# Engineering an antibody Fv against malonate decarboxylase acyl carrier protein

The target is malonate decarboxylase acyl carrier protein: METLTFEFPAGAPARGRALAGCVGSGDLEVLLEPAAGGALSIQVVTSVNGSGPRWQQLFARVFAASTAPAASIRIHDFGATPGVVRLRLEQALEEAGHD

The starting Fv has a heavy chain (HC) and a light chain (LC), each numbered sequentially: VH: EVQLVESGGGLVQPGGSLRLSCAASGFFLNPLSMNWVRQAPGKGLEWVGEIEIKNNGYTTHYAESVKGRFTISRDDSKNSLYLQMNSLKTEDTAVYYCARFDGFIFRDSNGEDLVKPWGQGTTVTVSS VL: DIVMTQTPLSLSVTPGQPASISCKSSQSVVHKYGRTLLNWVLQKPGQSPQRLIYEASNRASGVPDRFSGSGSGTDFTLKISRVEAEDVGVYYCMQYYSLSTFGQGTKLEIK

Co-folded model of the target and the binder:
């Protein structure tokens, strides 16, 4: 298991907590909690070693088109594909009231 | 291995042109606003210019001393940053660095940075 | 342009003693949401610059805890609680709030 940490510029705090996905092979769990301080922080615990650059690029694409909410995101990944990761992350953002 | 490496420096005559490159490996440049910084012999650090990310339209900004002569570009697909230098003057003689200034954290399980904030430098000499 | 003024420009310190460097900006470098766009950069002799402190008070990866940054708005301070021989170099403050600018640098020497 690797633990990776990311931080991106953010706008206003997320409006609420969100939980998306499940713990299982080929899926991931995303927990999002509101935070202050103008940043989105992301912690990834993944079973896939050496995946840091891929997570960096994926998060850049997800947050490239909009201002991210200020939040703490915790991800527990069991080898999810990029498509599943994006889906679960977007589900959590929508539930938390992010446009 | 995380690396940020400048290249393309050399000796050029006044009025000449030179193109510098900055290549990243082990991480992606695309989420980062990137900068060029130079240091003349025996002098301090001087900001040259920046290029913003794609989401901000790749907007560039320049120090007054180089505006109109230098052009910053990037190719995110090649994970590279460029500095085109035209109409070079002896005052442009310096070591040139690529750099990021933002404080965002990209770290692995060992606490090591996944993104390198400063390159190694490449030397440009403008002399007759 | 935002002018960054460092004092002192040169500092000679006995090993084990504290050191303090001041940096003043000509205008606020605090962005919306309270982020302070002020870094401290160290250039050791013969080396490329390295990030020391980011966002005024956060130590970069691998920087010993004897280094600390503080300040807000326009007044910033870098402190070294106990100077060691490896701390020799030139310390720059810089802002990237509006068209990045560097201070003149503070040369730290061991006495």
């Amino acid at each position: 298991m690797e633990t990776l940490t990311f931080e991106f510029p953010a706008g206003a705090p997320a409006r609420g907590r969100a939980l998306a996905g499940c713990v299982g092979s080929g899926d991931l769990e995303v927990l999002l909690e509101p935070a202050a301080g103008g940043a989105l922080s992301i912690q990834v615990v993944t079973s896939v070693n050496g995946s840091g650059p891929r997570w960096q690029q994926l998060f850049a694409r997800v947050f490239a088109a909009s201002t991210a909410p200020a939040a703490s995101i915790r991800i527990h990944d069991f080898g999810a594909t990029p498509g599943v990761v994006r889906l679960r992350l977007e589900q959590a953002l929508e539930e938390a009231g992010h446009d | 291995e995380v690396q940020l490496v400048e290249s393309g420096g050399g000796l050029v005559q006044p009025g000449g042109s030179l193109r510098l490159s900055c290549a990243a490996s082990g991480f992606f440049l695309n989420p980062l606003s990137m900068n060029w910084v130079r240091q003349a012999p025996g002098k301090g650090l001087e900001w040259v210019g920046e290029i913003e990310i794609k989401n901000n339209g790749y907007t560039t900004h320049y120090a007054e001393s180089v505006k109109g002569r230098f052009t910053i570009s990037r190719d995110d697909s090649k994970n590279s940053l460029y500095l085109q230098m035209n109409s070079l003057k002896t005052e442009d003689t310096a070591v040139y660095y690529c750099a990021r200034f933002d404080g965002f954290i990209f770290r692995d399980s060992n606490g090591e940075d996944l993104v390198k904030p400063w390159g190694q430098g490449t030397t440009v000499t403008v002399s007759s | 342009d935002i002018v960054m003024t460092q004092t002192p420009l040169s500092l000679s310190v006995t090993p084990g003693q504290p050191a303090s460097i001041s940096c003043k900006s000509s205008q606020s470098v605090v962005h919306k949401y309270g982020r302070t766009l002020l870094n401290w950069v160290l250039q050791k002799p013969g080396q490329s610059p390295q990030r020391l402190i980011y966002e005024a008070s956060n130590r970069a990866s691998g920087v010993p805890d004897r280094f600390s940054g503080s300040g807000s708005g326009t007044d910033f301070t870098l402190k070294i609680s106990r100077v060691e021989a490896e701390d020799v170099g030139v310390y720059y403050c810089m802002q990237y709030y509006s068209l990045s600018t560097f201070g003149q640098g503070t040369k730290l020497e061991i006495k």

All structures and effects on binding described here come from calculation, and none has been measured.

## Heavy-chain loops at the target's helix and strand

Design 1 combines HC F28M with LC R35H. In the starting Fv, our initial reference, HC Phe28 rests against target Pro53 and Gln57 and hydrogen-bonds through its backbone to Gln56, while LC Arg35 only grazes target Gly37 and Ala39. Predicted affinity decreases. The model cannot place the variant reliably, and although losing the ring against the helix is a plausible cost, either substitution could be responsible.

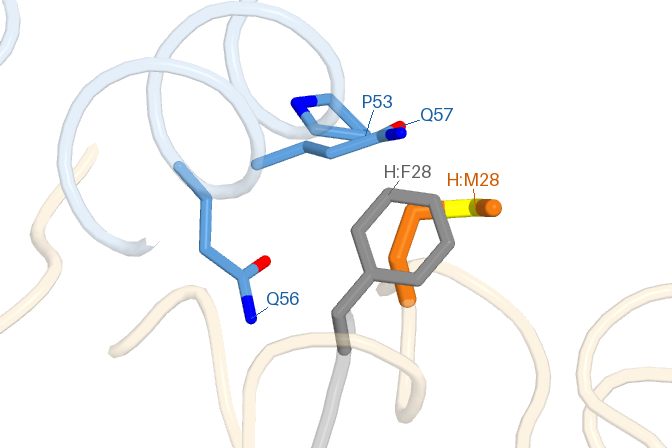
HC F28M is shown near target Pro53, Gln56 and Gln57, with the old side chain in gray, the new one in orange and target residues in blue. These views use one predicted model apiece and draw its polar contacts as dashes; the discussion ignores those that don't recur across predictions.

Design 2 carries HC N55Y/R107T. HC Asn55 touches target Ala64 and hydrogen-bonds to its backbone, and HC Arg107 pairs backbone to backbone with target Thr5. The calculation disfavors the pair. No dependable structure emerges, and the two effects cannot be separated.

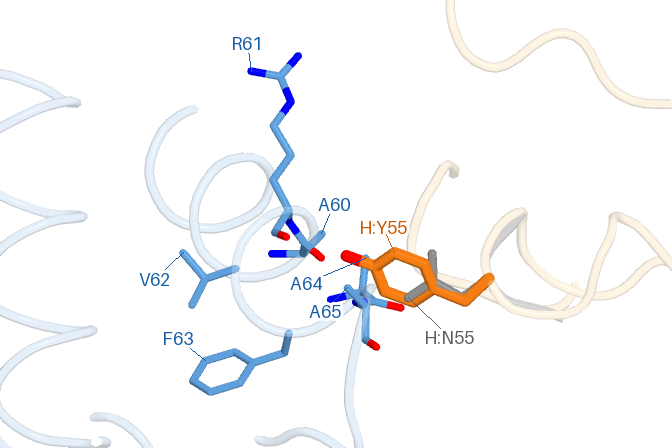
HC N55Y is overlaid on the reference pose, beside target residues Ala60 to Ala65.

Design 3 makes HC N55F alone, replacing the same amide next to target Ala64. By the model, this Fv is less likely to bind. Its pose is uncertain, but phenylalanine has no side-chain hydrogen-bonding group. Together with design 2, this suggests that a small polar residue suits the exposed target backbone better than a ring does.

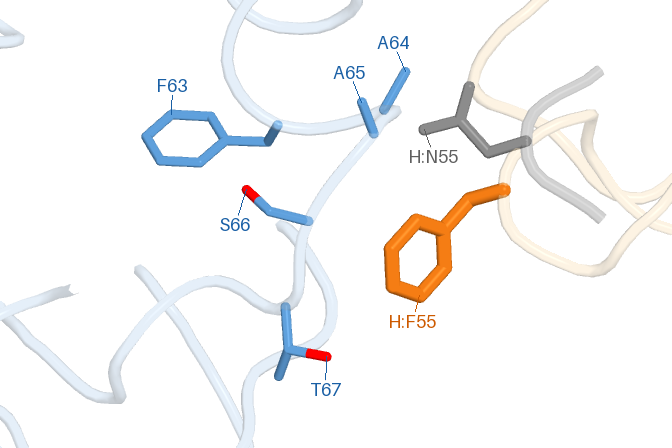
HC N55F appears with the target segment from Phe63 to Thr67.

Design 4, HC F104G, removes a ring that lies across target Glu7, Phe8 and Pro9. Predicted affinity decreases sharply, and the complex is no longer modelled with confidence. Glycine probably leaves this surface of the strand uncovered and may also loosen CDR-H3.

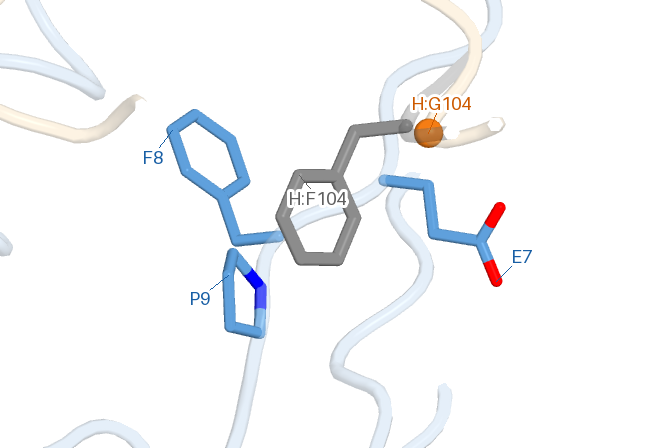
HC F104G is shown against target Glu7, Phe8 and Pro9.

## CDR-L1 and the target's glycine loop

Design 5 makes LC R35Y, where the arginine brushes target Gly37 and Ala39. The substitution is disfavored by the calculation. Such faint contacts do not explain the result, and there is no trustworthy pose of the tyrosine to consult.

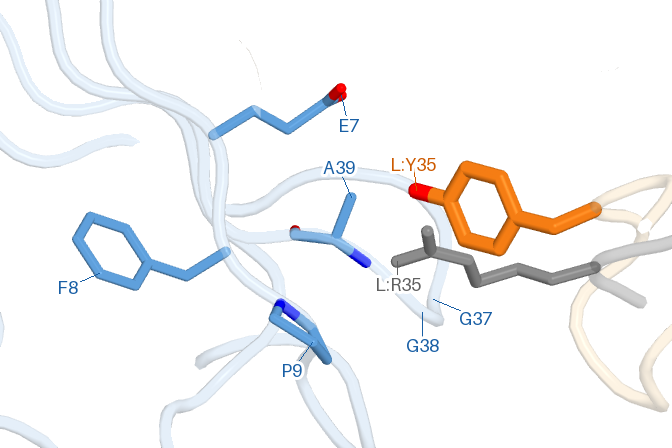
LC R35Y is drawn with target Glu7 to Pro9 and Gly37 to Ala39.

Design 6, LC V30L, enlarges a residue that has no consistent contact with the target. Predicted affinity is essentially unchanged, and the substitution is not kept. Leucine makes no lasting contact either, which is presumably why the extra carbon matters little.

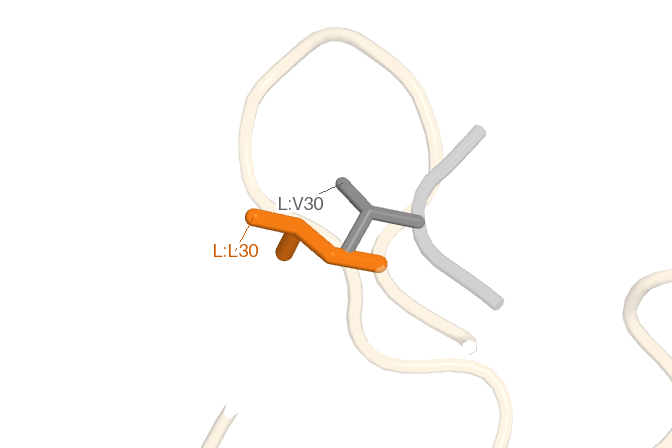
LC V30L is shown with no target residue near enough to draw.

Design 7 introduces LC Y33P at a tyrosine that leans on target Gly38. The model finds it less likely to bind, so the starting Fv remains the reference. The new contacts are uncertain. A flat ring can lie close to a glycine's backbone, and proline probably gives up that fit while constraining the loop.

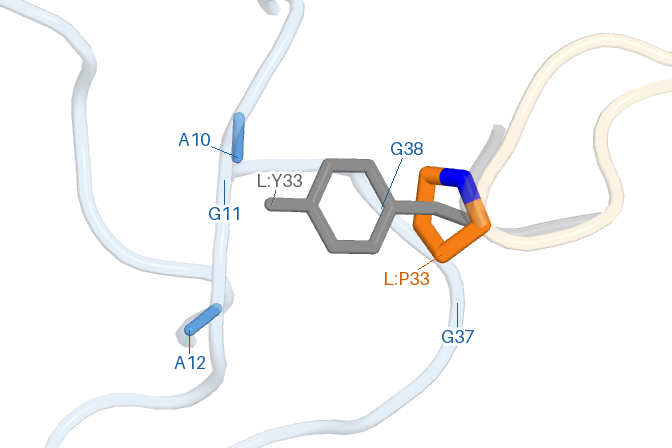
LC Y33P is overlaid on the reference pose, near target Gly11, Ala12, Gly37 and Gly38.

## CDR-H3 and neighboring loops along the N-terminal strand

Design 8 replaces two glycines, HC G26F/G103R, which lie just within reach of target Pro53 and Glu7, respectively. Predicted affinity increases, and this design becomes the reference.

HC Arg103 forms a salt bridge with target Glu7 and packs against Ala39, whereas HC Phe26 still only skims target Pro53. Nearby contacts shift as well. HC Arg107 gains its own salt bridge to target Glu7, and LC Arg35 settles against target Pro9 and Gly38. HC Phe104, HC Leu114 and LC Tyr33 lose their packing with target Glu7, Phe6 and Gly38, respectively. Pairing positive charge with the glutamate is the likeliest source of the gain, though the two substitutions are not tested apart.

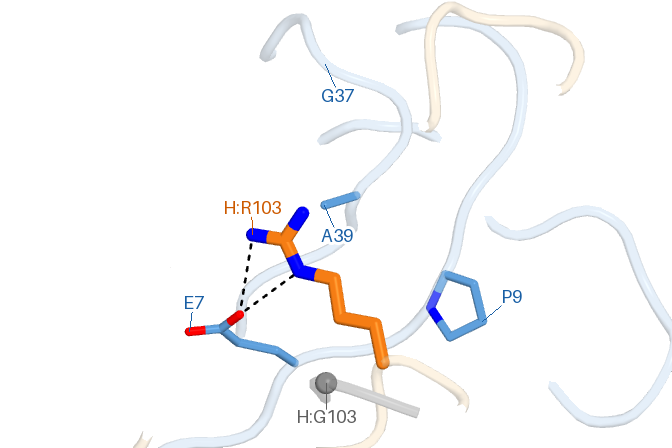
HC G103R is shown with target Glu7, Pro9, Gly37 and Ala39.

Design 9 joins HC S109N to LC Y33H. HC Ser109 holds the backbone of target Thr3 with hydrogen bonds from both its main chain and its hydroxyl, and LC Tyr33 now lies on target Gly11 and Ala12. The calculation disfavors this design. Both new residues preserve those interactions, so the contacts reveal neither the cause nor the substitution responsible.

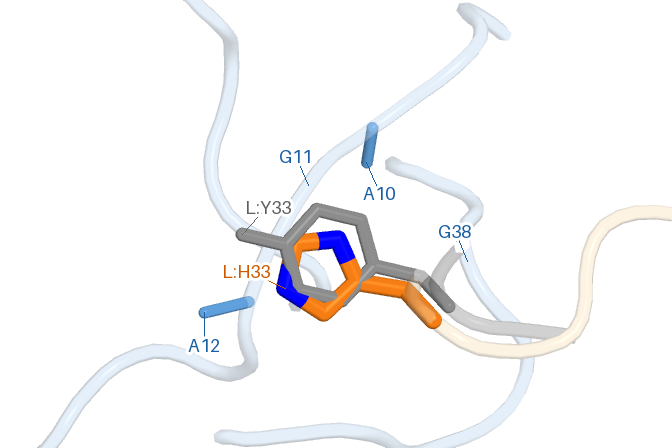
LC Y33H appears beside target Ala10, Gly11, Ala12 and Gly38.

Design 10 changes only that serine beside target Thr3, with HC S109Y. The Fv is far less likely to bind, by the model, and has no well-defined pose. A bulky ring probably cannot fit where the short hydroxyl reaches the target backbone, and it may disrupt the strand pairing.

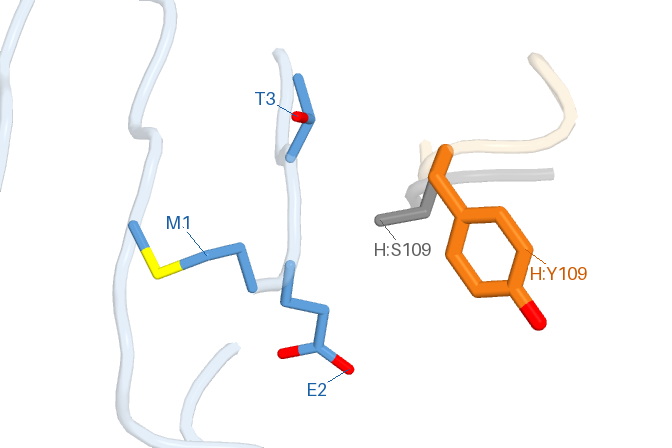
HC S109Y is drawn near target Met1, Glu2 and Thr3.

## Packing and polar contacts at the strand and helix

Design 11 carries HC F28H/F106V. HC Phe28 contacts target Pro53, Gln56 and Gln57 as before, and HC Phe106 sits among target Leu4, Phe6, Gly52 and Gln56. The calculation favors the pair, and both substitutions pass into the reference.

HC His28 keeps the backbone hydrogen bond to target Gln56 and the packing against Gln57, while HC Val106 retains target Phe6 and Gln56. HC Phe104 trades its contact with target Pro9 for one with Gln56. The substituted residues thus touch less of the target in a design with higher predicted affinity. Smaller side chains may let the loops seat more comfortably, but neither can be credited alone.

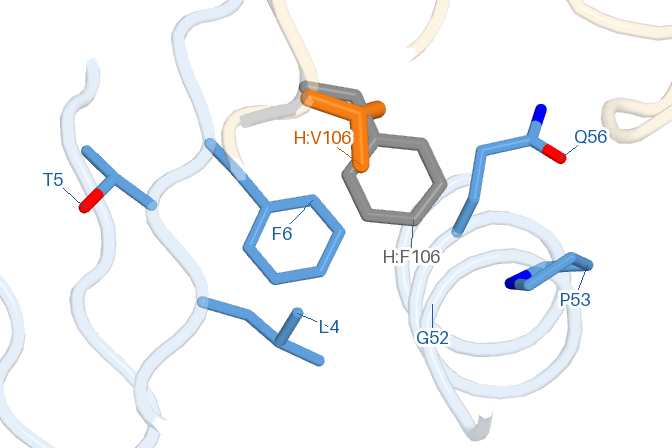
HC F106V is shown among target Leu4, Phe6, Gly52 and Gln56.

Design 12 makes HC S109K at the serine whose main chain and hydroxyl both bond to target Thr3. Predicted affinity decreases. Lysine maintains the main-chain bond but loses the side-chain one. Since asparagine keeps both and still appears in a disfavored design, serine's small size may matter along with its hydrogen bonding.

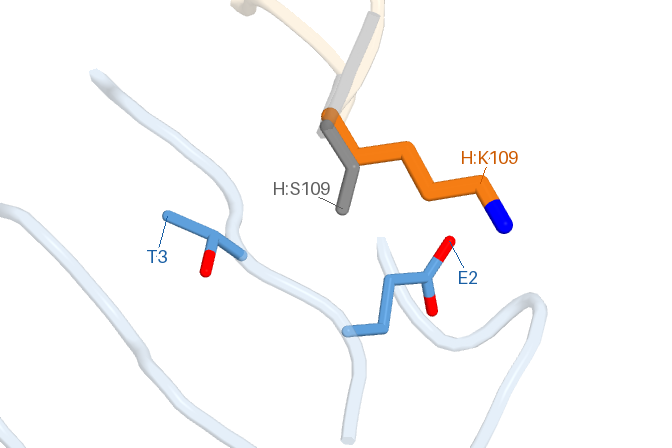
HC S109K appears next to target Glu2 and Thr3.

Design 13, HC V106I, adds a carbon to the valine lying against target Phe6 and Gln56. By the model it is more likely to bind, and it becomes the reference. Isoleucine has the same partners, so no new contact accounts for the gain. It plausibly fills the space more completely while keeping the β-branching that suits an extended strand.

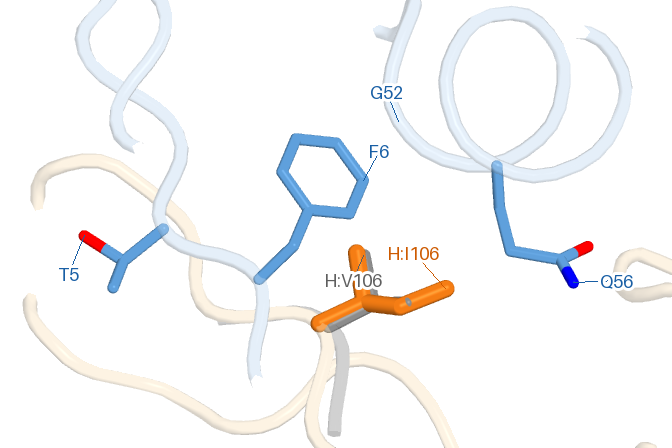
HC V106I is drawn with target Thr5, Phe6, Gly52 and Gln56.

Design 14 makes HC I105L next door, where isoleucine packs against target Glu7 and pairs with its backbone. The calculation disfavors the isomer. Leucine keeps both interactions, leaving the cause unclear, although losing the β-branch may make the strand conformation less favorable.

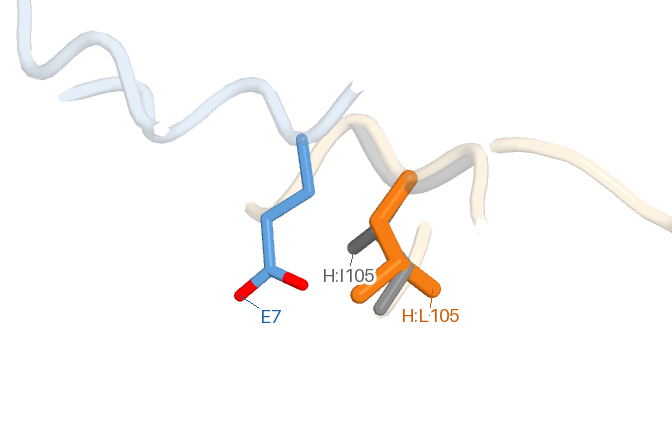
HC I105L is shown beside target Glu7.

Design 15 combines HC R103G with LC Y96H. HC Arg103 forms a salt bridge with target Glu7 and packs against it and Ala39, while LC Tyr96 has no persistent target contact. Predicted affinity decreases steeply, and the reference stands.

HC Gly103 scarcely reaches target Glu7, and HC Arg107 loses its salt bridge too. HC Asp102 and LC Tyr33 lose their packing with target Pro9 and Gly38, respectively, and a new hydrogen bond from LC Tyr54 to target Glu7 evidently does not compensate. This mirrors design 8 and suggests that HC Arg103 organizes the charged site, although LC Y96H may contribute to the loss.

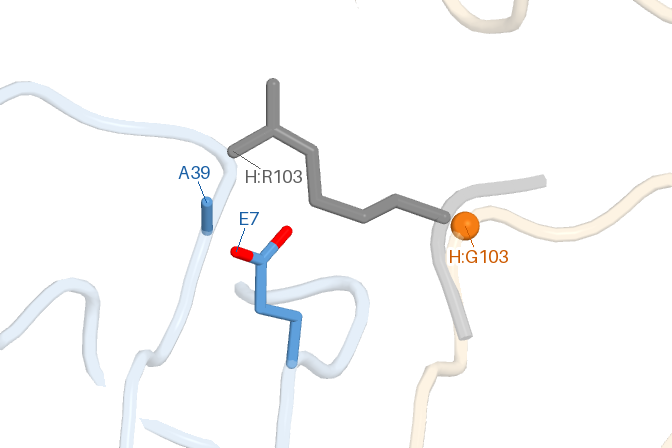
HC R103G appears with target Glu7 and Ala39.

## The interface as a whole

The best design is design 13, which carries HC G26F/F28H/G103R/F106I and an unchanged LC: VH: EVQLVESGGGLVQPGGSLRLSCAASFFHLNPLSMNWVRQAPGKGLEWVGEIEIKNNGYTTHYAESVKGRFTISRDDSKNSLYLQMNSLKTEDTAVYYCARFDRFIIRDSNGEDLVKPWGQGTTVTVSS VL: DIVMTQTPLSLSVTPGQPASISCKSSQSVVHKYGRTLLNWVLQKPGQSPQRLIYEASNRASGVPDRFSGSGSGTDFTLKISRVEAEDVGVYYCMQYYSLSTFGQGTKLEIK

The calculation strongly favors it over the starting Fv, and its interface is predicted with moderate confidence.

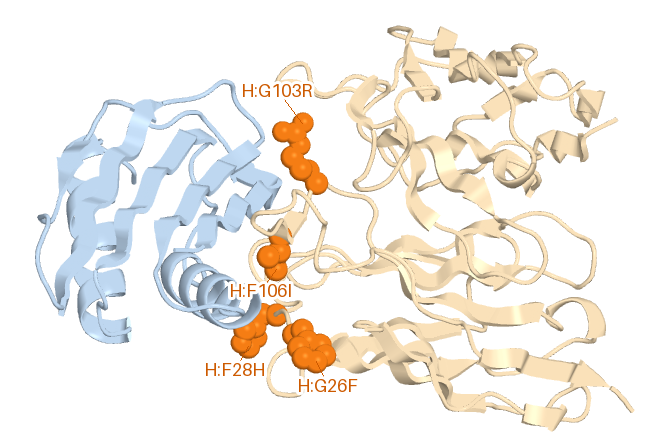
The whole complex shows the target in pale blue and the Fv in pale orange, with side chains that differ from the start as orange spheres.

The predictions favor a CDR-H3 that runs along the target's N-terminal strand, with HC Ile105, Arg107 and Ser109 pairing with the backbones of target Glu7, Thr5 and Thr3. On that frame, they favor arginines at HC 103 and 107 to meet target Glu7, a ring at HC 104 against target Phe8, β-branched isoleucines at HC 105 and 106, and a small hydroxyl side chain at HC 109. At the edges, HC Phe26 and His28 cover target Pro53 and Gln57, though their individual value is untested, and LC Tyr33 and Arg35 hold the loop around target Gly38.

The clearest things to avoid, by the model, are glycine at HC 104, a bulky ring at HC 109 and, probably, glycine at HC 103. Smaller predicted penalties attend phenylalanine at HC 55, leucine at HC 105, lysine at HC 109, proline at LC 33 and tyrosine at LC 35.